Engineer: The target is a phage gp6-like head-tail connector protein from Pseudomonas: MSIQPTDLVSIERMREHLVIDSDDDSEDSLILLYASAALGWCLWFCDEPAWTVPAQVPAQVAIAMLLVLTDFYEHRSSQAEIQLYENKAAKAMLFSCRNWYGGPLPVEGSNGTGTA

The starting minibinder is: GKPLLPSQYDPDSGIPMPPGISLKEIKDLFEEYGVSAADIAEAEALYRAAVKAYLEDREAFARAMKKIFSILLANGKYSASEQRAMAIAEEAQ

Co-folded model of the target and the binder:
Amino acid sequence: MSIQPTDLVSIERMREHLVIDSDDDSEDSLILLYASAALGWCLWFCDEPAWTVPAQVPAQVAIAMLLVLTDFYEHRSSQAEIQLYENKAAKAMLFSCRNWYGGPLPVEGSNGTGTA
Amino acid sequence: GKPLLPSQYDPDSGIPMPPGISLKEIKDLFEEYGVSAADIAEAEALYRAAVKAYLEDREAFARAMKKIFSILLANGKYSASEQRAMAIAEEAQ
Repeated sequence: MSIQPTDLVSIERMREHLVIDSDDDSEDSLILLYASAALGWCLWFCDEPAWTVPAQVPAQVAIAMLLVLTDFYEHRSSQAEIQLYENKAAKAMLFSCRNWYGGPLPVEGSNGTGTA
Repeated sequence: GKPLLPSQYDPDSGIPMPPGISLKEIKDLFEEYGVSAADIAEAEALYRAAVKAYLEDREAFARAMKKIFSILLANGKYSASEQRAMAIAEEAQ
């Protein structure tokens, strides 16, 4: 079962986050497209297979989804500085709930030179 | 046993592993969000302990990494837009 952005945050609350009037649904298709991309990236970043239904997804993922959605929405015509993994607030949220057990090795400034 | 490198993710799937994070990157992030020097020092101590634990106690590693970033969440100075996203997401679920 696929987790959808609207399982975590309603479209009305997404409009509120983007400072769009609550009754202005003219950009909903675009918002949902960006929110789907944002959520997909957030779930990839966390790499947590235990999250299979919406209730299991931490609020931090929903926060990060909204932050990345804002990047897409506010920069859609400029594109100049959108780098998904450079959204620091989103990364801070995701790092706090991320699956660190199965994630990549720690980085120490020198790859693979650690010893037992 | 040598530690596993980030490049040792499963190449058959073709899915790149999400990026790790270095101590320098953690400190830079904490400083950007205005976290105190004392909290940064605590995060550094947790990180160094987590790296030592990585091969022998993956649960302790995971707990330490989550603790580090919960310090950032609790003590960072976030923008009005970021605070609004937090409120909306917490209210939703």

Analyst: Every structure and binding outcome here is predicted, not measured.

Engineer: Binder Glu82 rests against target Leu67 and Ala89. What verdict do the predictions give p.Glu82Trp?

Analyst: Unfavourable; predicted binding goes down. Trp82 keeps target Ala89 and trades Leu67 for Met93. The binder shifts and loses packing at target Lys88 and Ala92, so the ring may be too bulky.

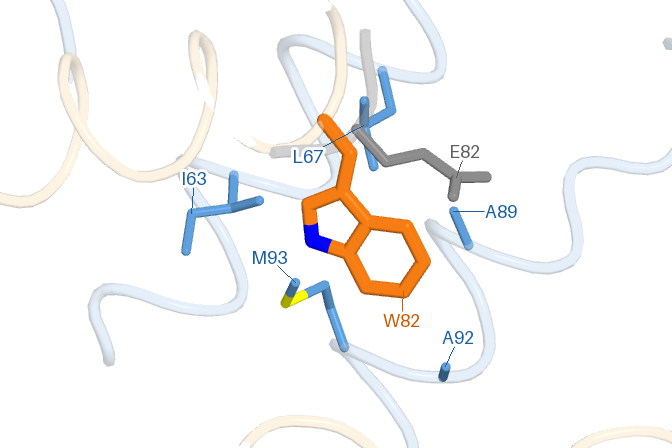
p.Glu82Trp (old side chain gray, new orange) near target Leu67, Ala89 and Met93 (blue). Only one of the repeated predictions is pictured each time, with dashes for its possible hydrogen bonds; some don't hold up in repeat predictions, and the text doesn't count them.

Engineer: Binder Pro19 lies against target Trp44 and Phe45, and its backbone hydrogen-bonds to Arg98. Does p.Pro19Met help or hurt?

Analyst: Neither, as modelled, so it is not kept. The binder repositions, leaving the aromatic rings but retaining the backbone bond. Why the lost packing costs so little is unclear.

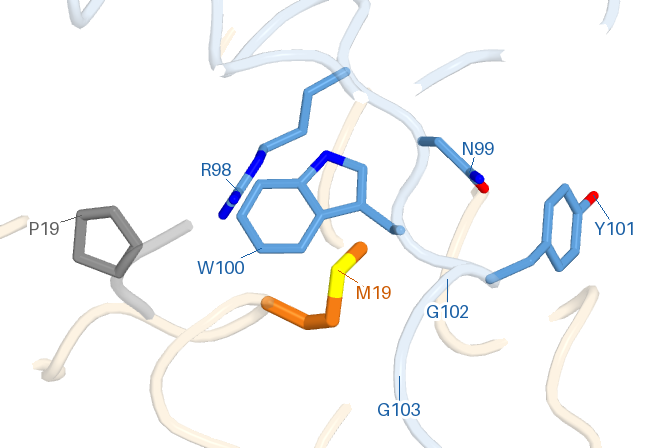
p.Pro19Met near target Arg98 and Trp100, with the old binder superimposed on the new pose.

Engineer: Binder Ile21 touches target Phe95, Leu23 has no stable partner, and Leu29 and Glu32 meet target Lys88. Does p.Ile21Leu/p.Leu23Ser/p.Leu29Arg/p.Glu32Asp gain or lose affinity?

Analyst: It loses much predicted affinity. Leu21 adds target Trp100, Arg29 pairs with target Glu86, and Asp32 keeps the Lys88 salt bridge. But the binder moves, giving up contacts with target Glu16, Ser96 and Arg98, which may outweigh the additions.

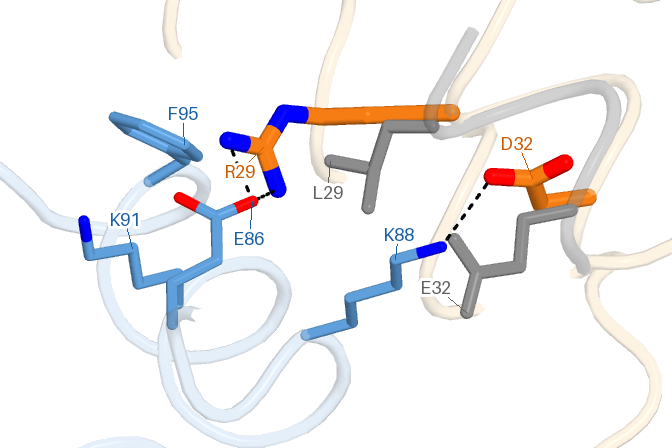
p.Leu29Arg/p.Glu32Asp near target Glu86, Lys88 and Phe95.

Engineer: Binder Ile15 and Gln93 have no lasting target contacts. Does p.Ile15Arg/p.Gln93Leu do anything to binding?

Analyst: Yes, it weakens predicted binding. Leu93 reaches target Leu8 and Ala59, Arg15 finds no partner, and binder Leu72 leaves target Ala92. These contacts don't clearly explain the drop.

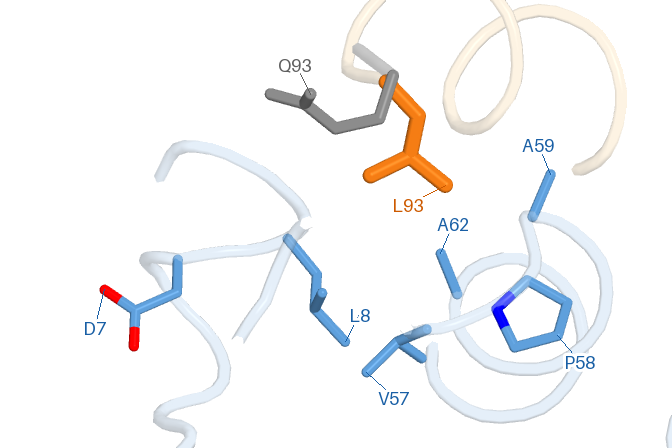
p.Gln93Leu near target Leu8 and Ala59.

Engineer: Binder Phe69 sits against target Phe95, Ser96 and Trp100, and binder Ile88 against Arg13, Glu16, His17 and Leu66. What is the net effect of p.Phe69Ile/p.Ile88Leu?

Analyst: A large predicted loss, with no reliable placement of the binder. Both sites may need a particular shape as well as hydrophobicity, though either substitution could be responsible.

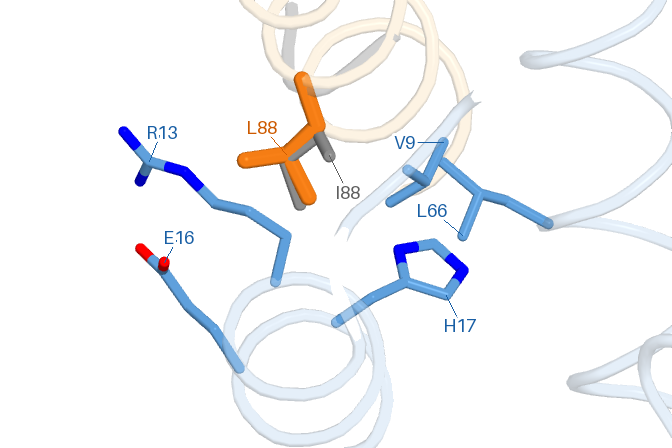
p.Ile88Leu near target Arg13, Glu16, His17 and Leu66.

Engineer: Binder Phe61 leans on target Trp100. What is the verdict on p.Phe61Leu?

Analyst: Unfavourable; computed binding falls. Leu61 only grazes Trp100, and the shifted binder loses packing at target Tyr101 and Glu16. A broad aromatic ring probably covers the tryptophan better.

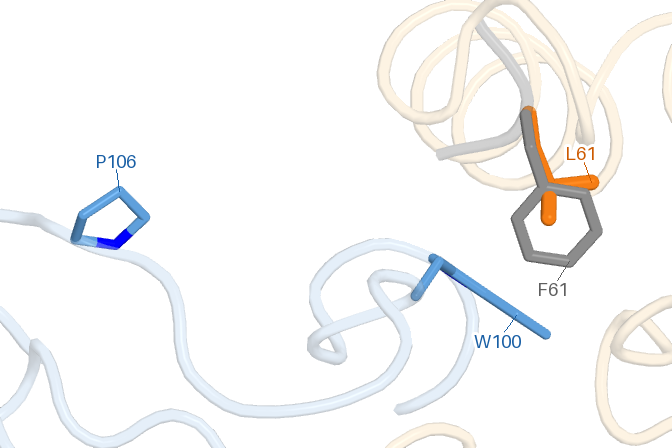
p.Phe61Leu near target Trp100 and Pro106.

Engineer: Binder Ile21 contacts target Phe95, and binder Ala62 contacts Trp100. Does p.Ile21Asn/p.Ala62Trp help or hurt?

Analyst: It is predicted to hurt badly, and no dependable complex emerges. Asparagine may suit the nonpolar Phe95 poorly, tryptophan may crowd Trp100, or both.

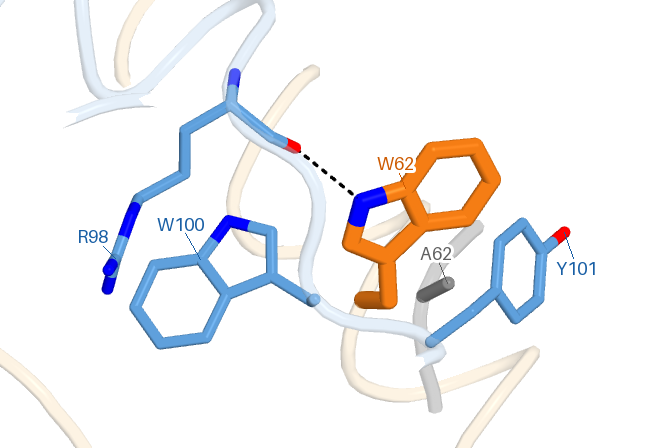
p.Ala62Trp near target Trp100 and Tyr101.

Engineer: Binder Arg84 hydrogen-bonds to the backbone of target His17. Does p.Arg84Tyr gain or lose affinity against the parent sequence?

Analyst: It loses predicted affinity. Tyr84 lies against target Glu16 and His17 and hydrogen-bonds to Glu16, but the backbone bond disappears and binder Ile88 slips off Glu16. A flexible, positive side chain probably suits this acidic neighbour better.

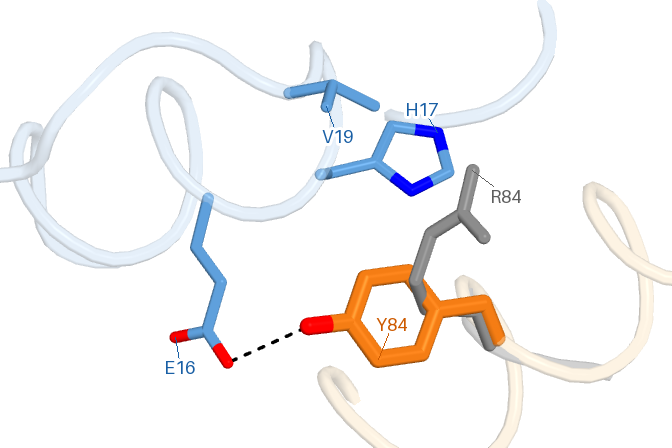
p.Arg84Tyr near target Glu16 and His17.

Engineer: Binder Glu59 just brushes target Tyr101. Does p.Glu59Met do anything to binding?

Analyst: Yes, it strengthens predicted binding, and this mutant becomes the parent sequence. Met59 nestles against target Tyr101, Leu105 and Pro106, a nonpolar patch that likely prefers methionine to a charge. The gain comes despite a shift that breaks binder Pro19's backbone bond to target Arg98.

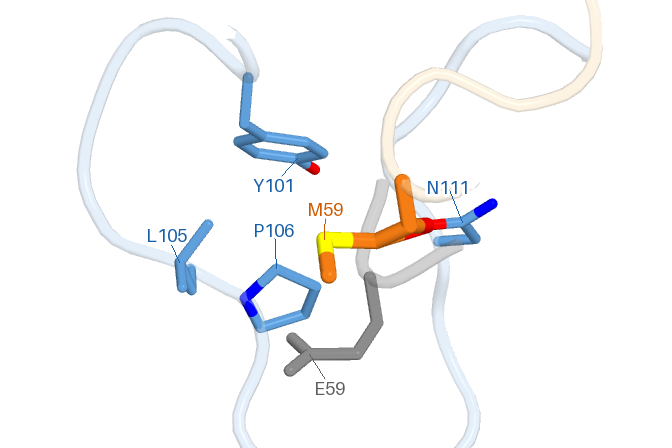
p.Glu59Met near target Tyr101, Leu105 and Pro106.

Engineer: Binder Leu5, Tyr33, Lys66 and Glu91 engage target Arg98, Ala89, Cys97 and Arg13, respectively. What is the net effect of p.Leu5Gly/p.Tyr33Asn/p.Lys66Asn/p.Glu91Asn?

Analyst: A large loss in modelled binding. Asn66 hydrogen-bonds to the target backbone at Ser96 and Arg98, but Gly5 loses contact and Asn33 trades target Ala89 for Lys88. Salt bridges to target Arg13 and Lys88 vanish, as does binder Phe61's packing on target Trp100. The losses probably add up.

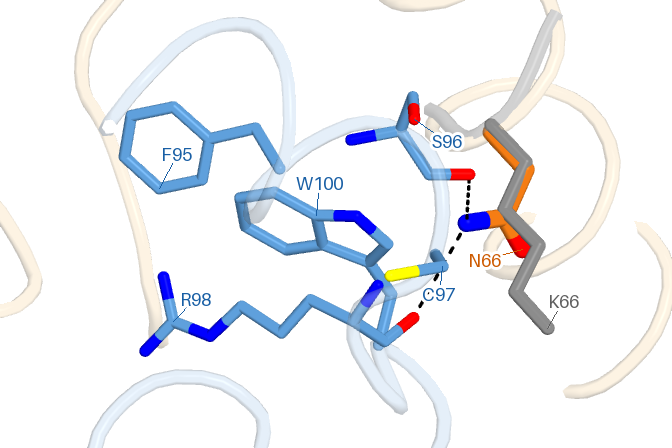
p.Lys66Asn near target Ser96, Cys97 and Arg98.

Engineer: Binder Glu32 pairs with target Lys88, and Phe69 meets target Phe95, Ser96 and Trp100. Binder Arg84 bonds to target His17, and Gln93 now touches target Ala59. How do you judge p.Glu32Asp/p.Phe69Met/p.Arg84Leu/p.Gln93Leu?

Analyst: Very unfavourable; predicted binding drops sharply. All keep their partners, but Asp32 loses packing, Leu84 cannot make arginine's hydrogen bond, and Met69 lacks a ring. Similar contacts may hide a poorer fit, with no single cause identifiable.

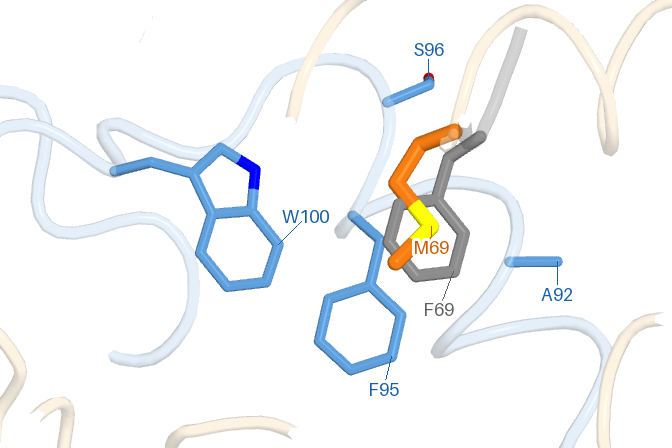
p.Phe69Met near target Phe95, Ser96 and Trp100.

Engineer: Binder Arg58 packs against and hydrogen-bonds to target Tyr101, while binder Arg84 bonds to His17. Does p.Arg58Met/p.Arg84Val help or hurt?

Analyst: It hurts greatly in the prediction, which leaves the binder's position uncertain. Neither new side chain can donate a hydrogen bond, so polar anchors at separate sites are probably lost together.

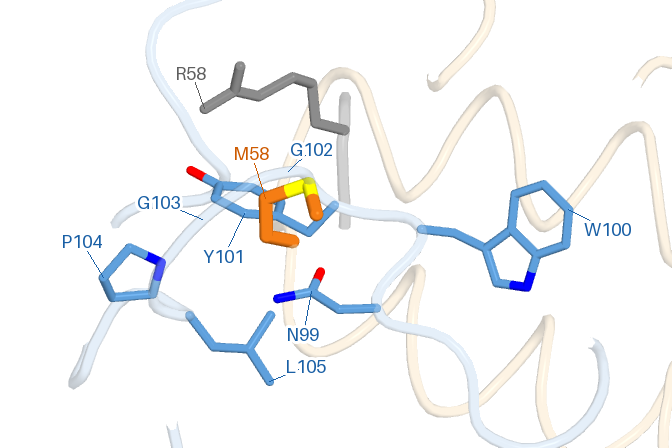
p.Arg58Met near target Trp100 and Tyr101, with the mutant superimposed on the parent sequence's pose.

Engineer: Binder Ala62 now touches target Trp100 and Tyr101, and binder Ser81 skims His17. Does p.Ala62Asn/p.Ser81Arg gain or lose affinity?

Analyst: It gains predicted affinity, and both substitutions enter the parent sequence. Asn62 keeps the packing and hydrogen-bonds to target Trp100's backbone. Arg81 lies along target His17 and Thr70 and forms a salt bridge with Glu74. Either added polar contact could contribute.

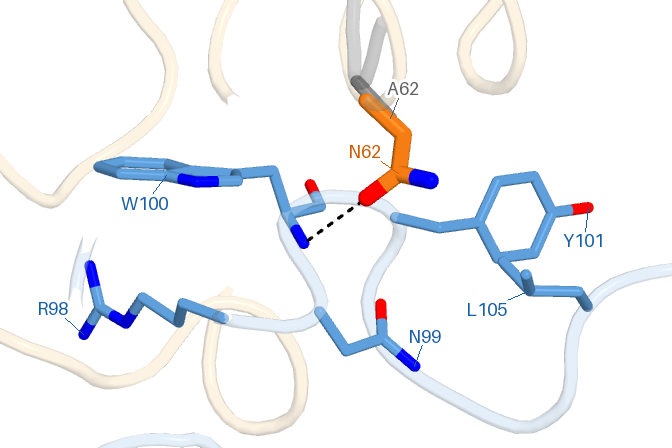
p.Ala62Asn near target Trp100 and Tyr101.

Engineer: With binder Arg81 meeting target His17, Thr70 and Glu74, does p.Arg81Phe do anything to binding?

Analyst: Yes, it weakens computed binding. Phe81 contacts target His17, Leu67 and Thr70 but cannot pair with Glu74. The charge seems worth more here than extra nonpolar packing.

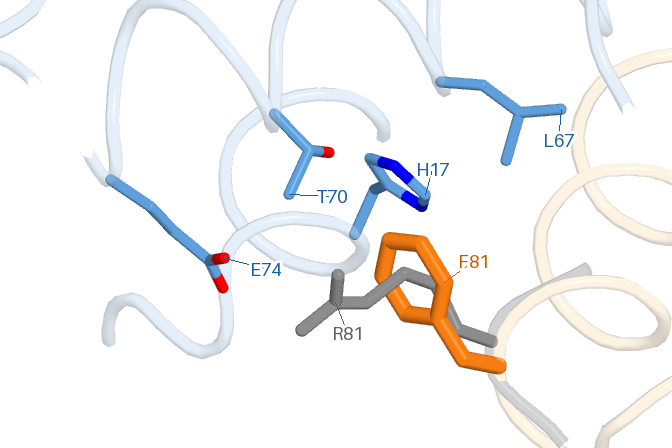
p.Arg81Phe near target His17, Leu67, Thr70 and Glu74.

Engineer: Binder Asp28, Glu44 and Leu55 have no persistent target contacts, while Leu73 touches target Ala92, Met93 and Ser96. What is the net effect of p.Asp28Glu/p.Glu44Asp/p.Leu55Pro/p.Leu73Ala?

Analyst: A net predicted gain, so all join the parent sequence. Ala73 keeps only target Met93, and the others still have no partners. However, binder Tyr78 gains target Ala89 and Met93, and binder Leu5 gains Trp100. The smaller alanine may let neighbours settle closer, but the credit cannot be divided.

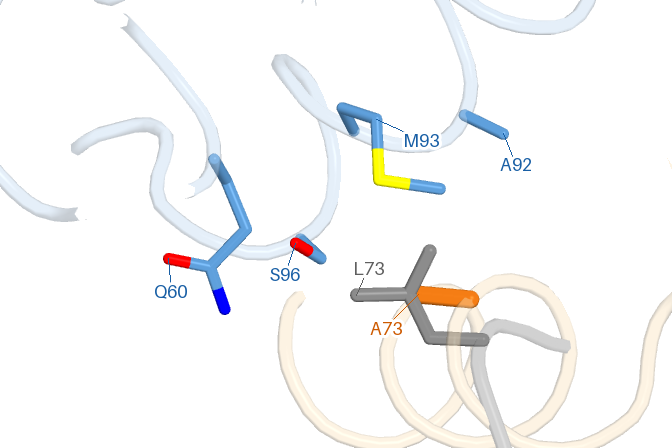
p.Leu73Ala near target Ala92, Met93 and Ser96.

Engineer: Binder Pro18 now meets target Trp44, Phe45 and Arg98, and Met59 covers target Tyr101, Leu105 and Pro106. Binder Ala73 touches target Met93, and Arg81 holds target His17 and Glu74. What verdict would you give p.Pro18Leu/p.Met59Pro/p.Ala73Ile/p.Arg81Glu?

Analyst: Strongly unfavourable; predicted binding falls a long way. The binder shifts, Leu18 loses contact, Pro59 keeps only target Tyr101, and Ile73 stays on Met93. Glu81 hydrogen-bonds to target Thr70 but forfeits the salt bridge, and Glu74 may repel it. Several sites probably suffer at once.

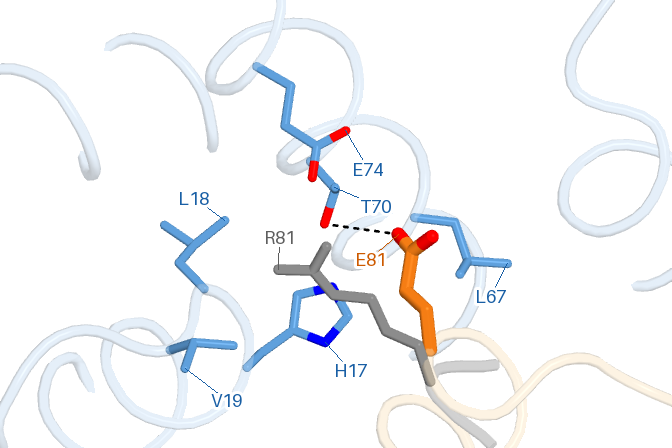
p.Arg81Glu near target His17, Thr70 and Glu74.

Engineer: Binder Arg58 still packs against and bonds to target Tyr101, and binder Glu90 hardly reaches Ala59. Does p.Arg58Ile/p.Glu90Asp help or hurt?

Analyst: It hurts predicted binding. Ile58 touches Tyr101 without the hydrogen bond, Asp90 has no stable partner, and contacts with target Arg98, Trp100 and Pro106 are lost elsewhere. Removing arginine is a plausible cause, though it is not isolated.

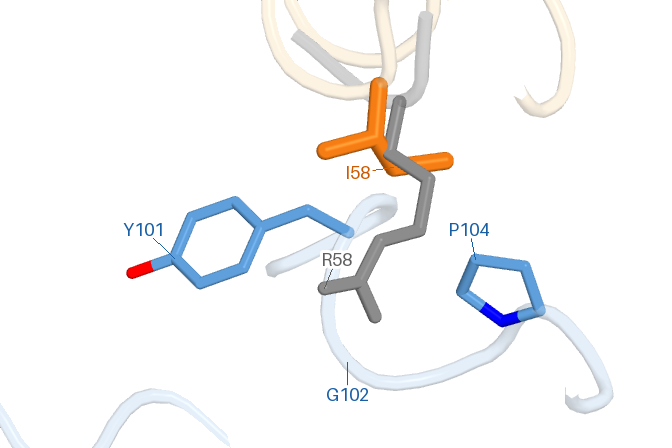
p.Arg58Ile near target Tyr101 and Pro104.

Engineer: Which design comes out best?

Analyst: The one carrying p.Asp28Glu/p.Glu44Asp/p.Leu55Pro/p.Glu59Met/p.Ala62Asn/p.Leu73Ala/p.Ser81Arg. It is predicted to bind far better than the start, with a confidently modelled interface.

Its sequence is: GKPLLPSQYDPDSGIPMPPGISLKEIKELFEEYGVSAADIAEADALYRAAVKAYPEDRMAFNRAMKKIFSILAANGKYSAREQRAMAIAEEAQ

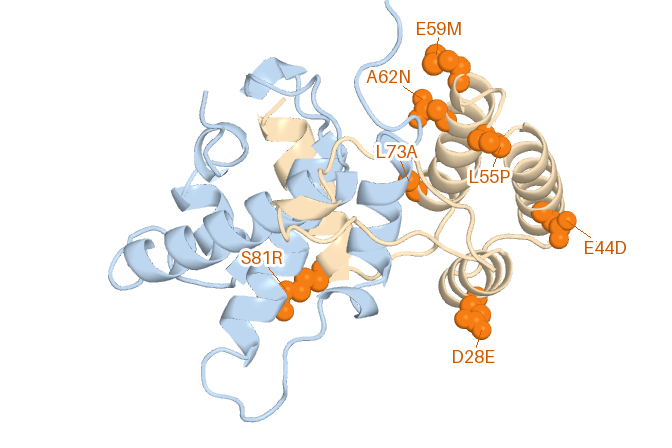
The whole final complex, with the target pale blue, the binder pale orange and side chains that differ from the start as orange spheres.

Engineer: What does this target want from a binder?

Analyst: The predictions favor close packing around target Phe95, Trp100 and Tyr101, using binder Ile21, aromatic Phe61 and Phe69, and a nonpolar Met59 that extends to target Leu105 and Pro106. Binder Arg58 and Asn62 supply hydrogen bonds there.

They also favor complementary charges: binder Arg81 and Arg84 face target Glu74 and Glu16, while binder Glu32 and Glu91 face target Lys88 and Arg13. Binder Ala85, Met86, Ile88 and Ala89 provide nonpolar cover along the target helix bearing Ile63 and Leu66, and binder Ala73 and Tyr78 meet target Met93.

The predictions argue against tryptophan at binder position 82, leucine at 61, and aromatic replacements for Arg81 or Arg84. Less certainly, because other substitutions came with them, they discourage replacing binder Arg58 or Phe69. A new contact alone is a poor guide, since several mutants add one and still lose predicted affinity.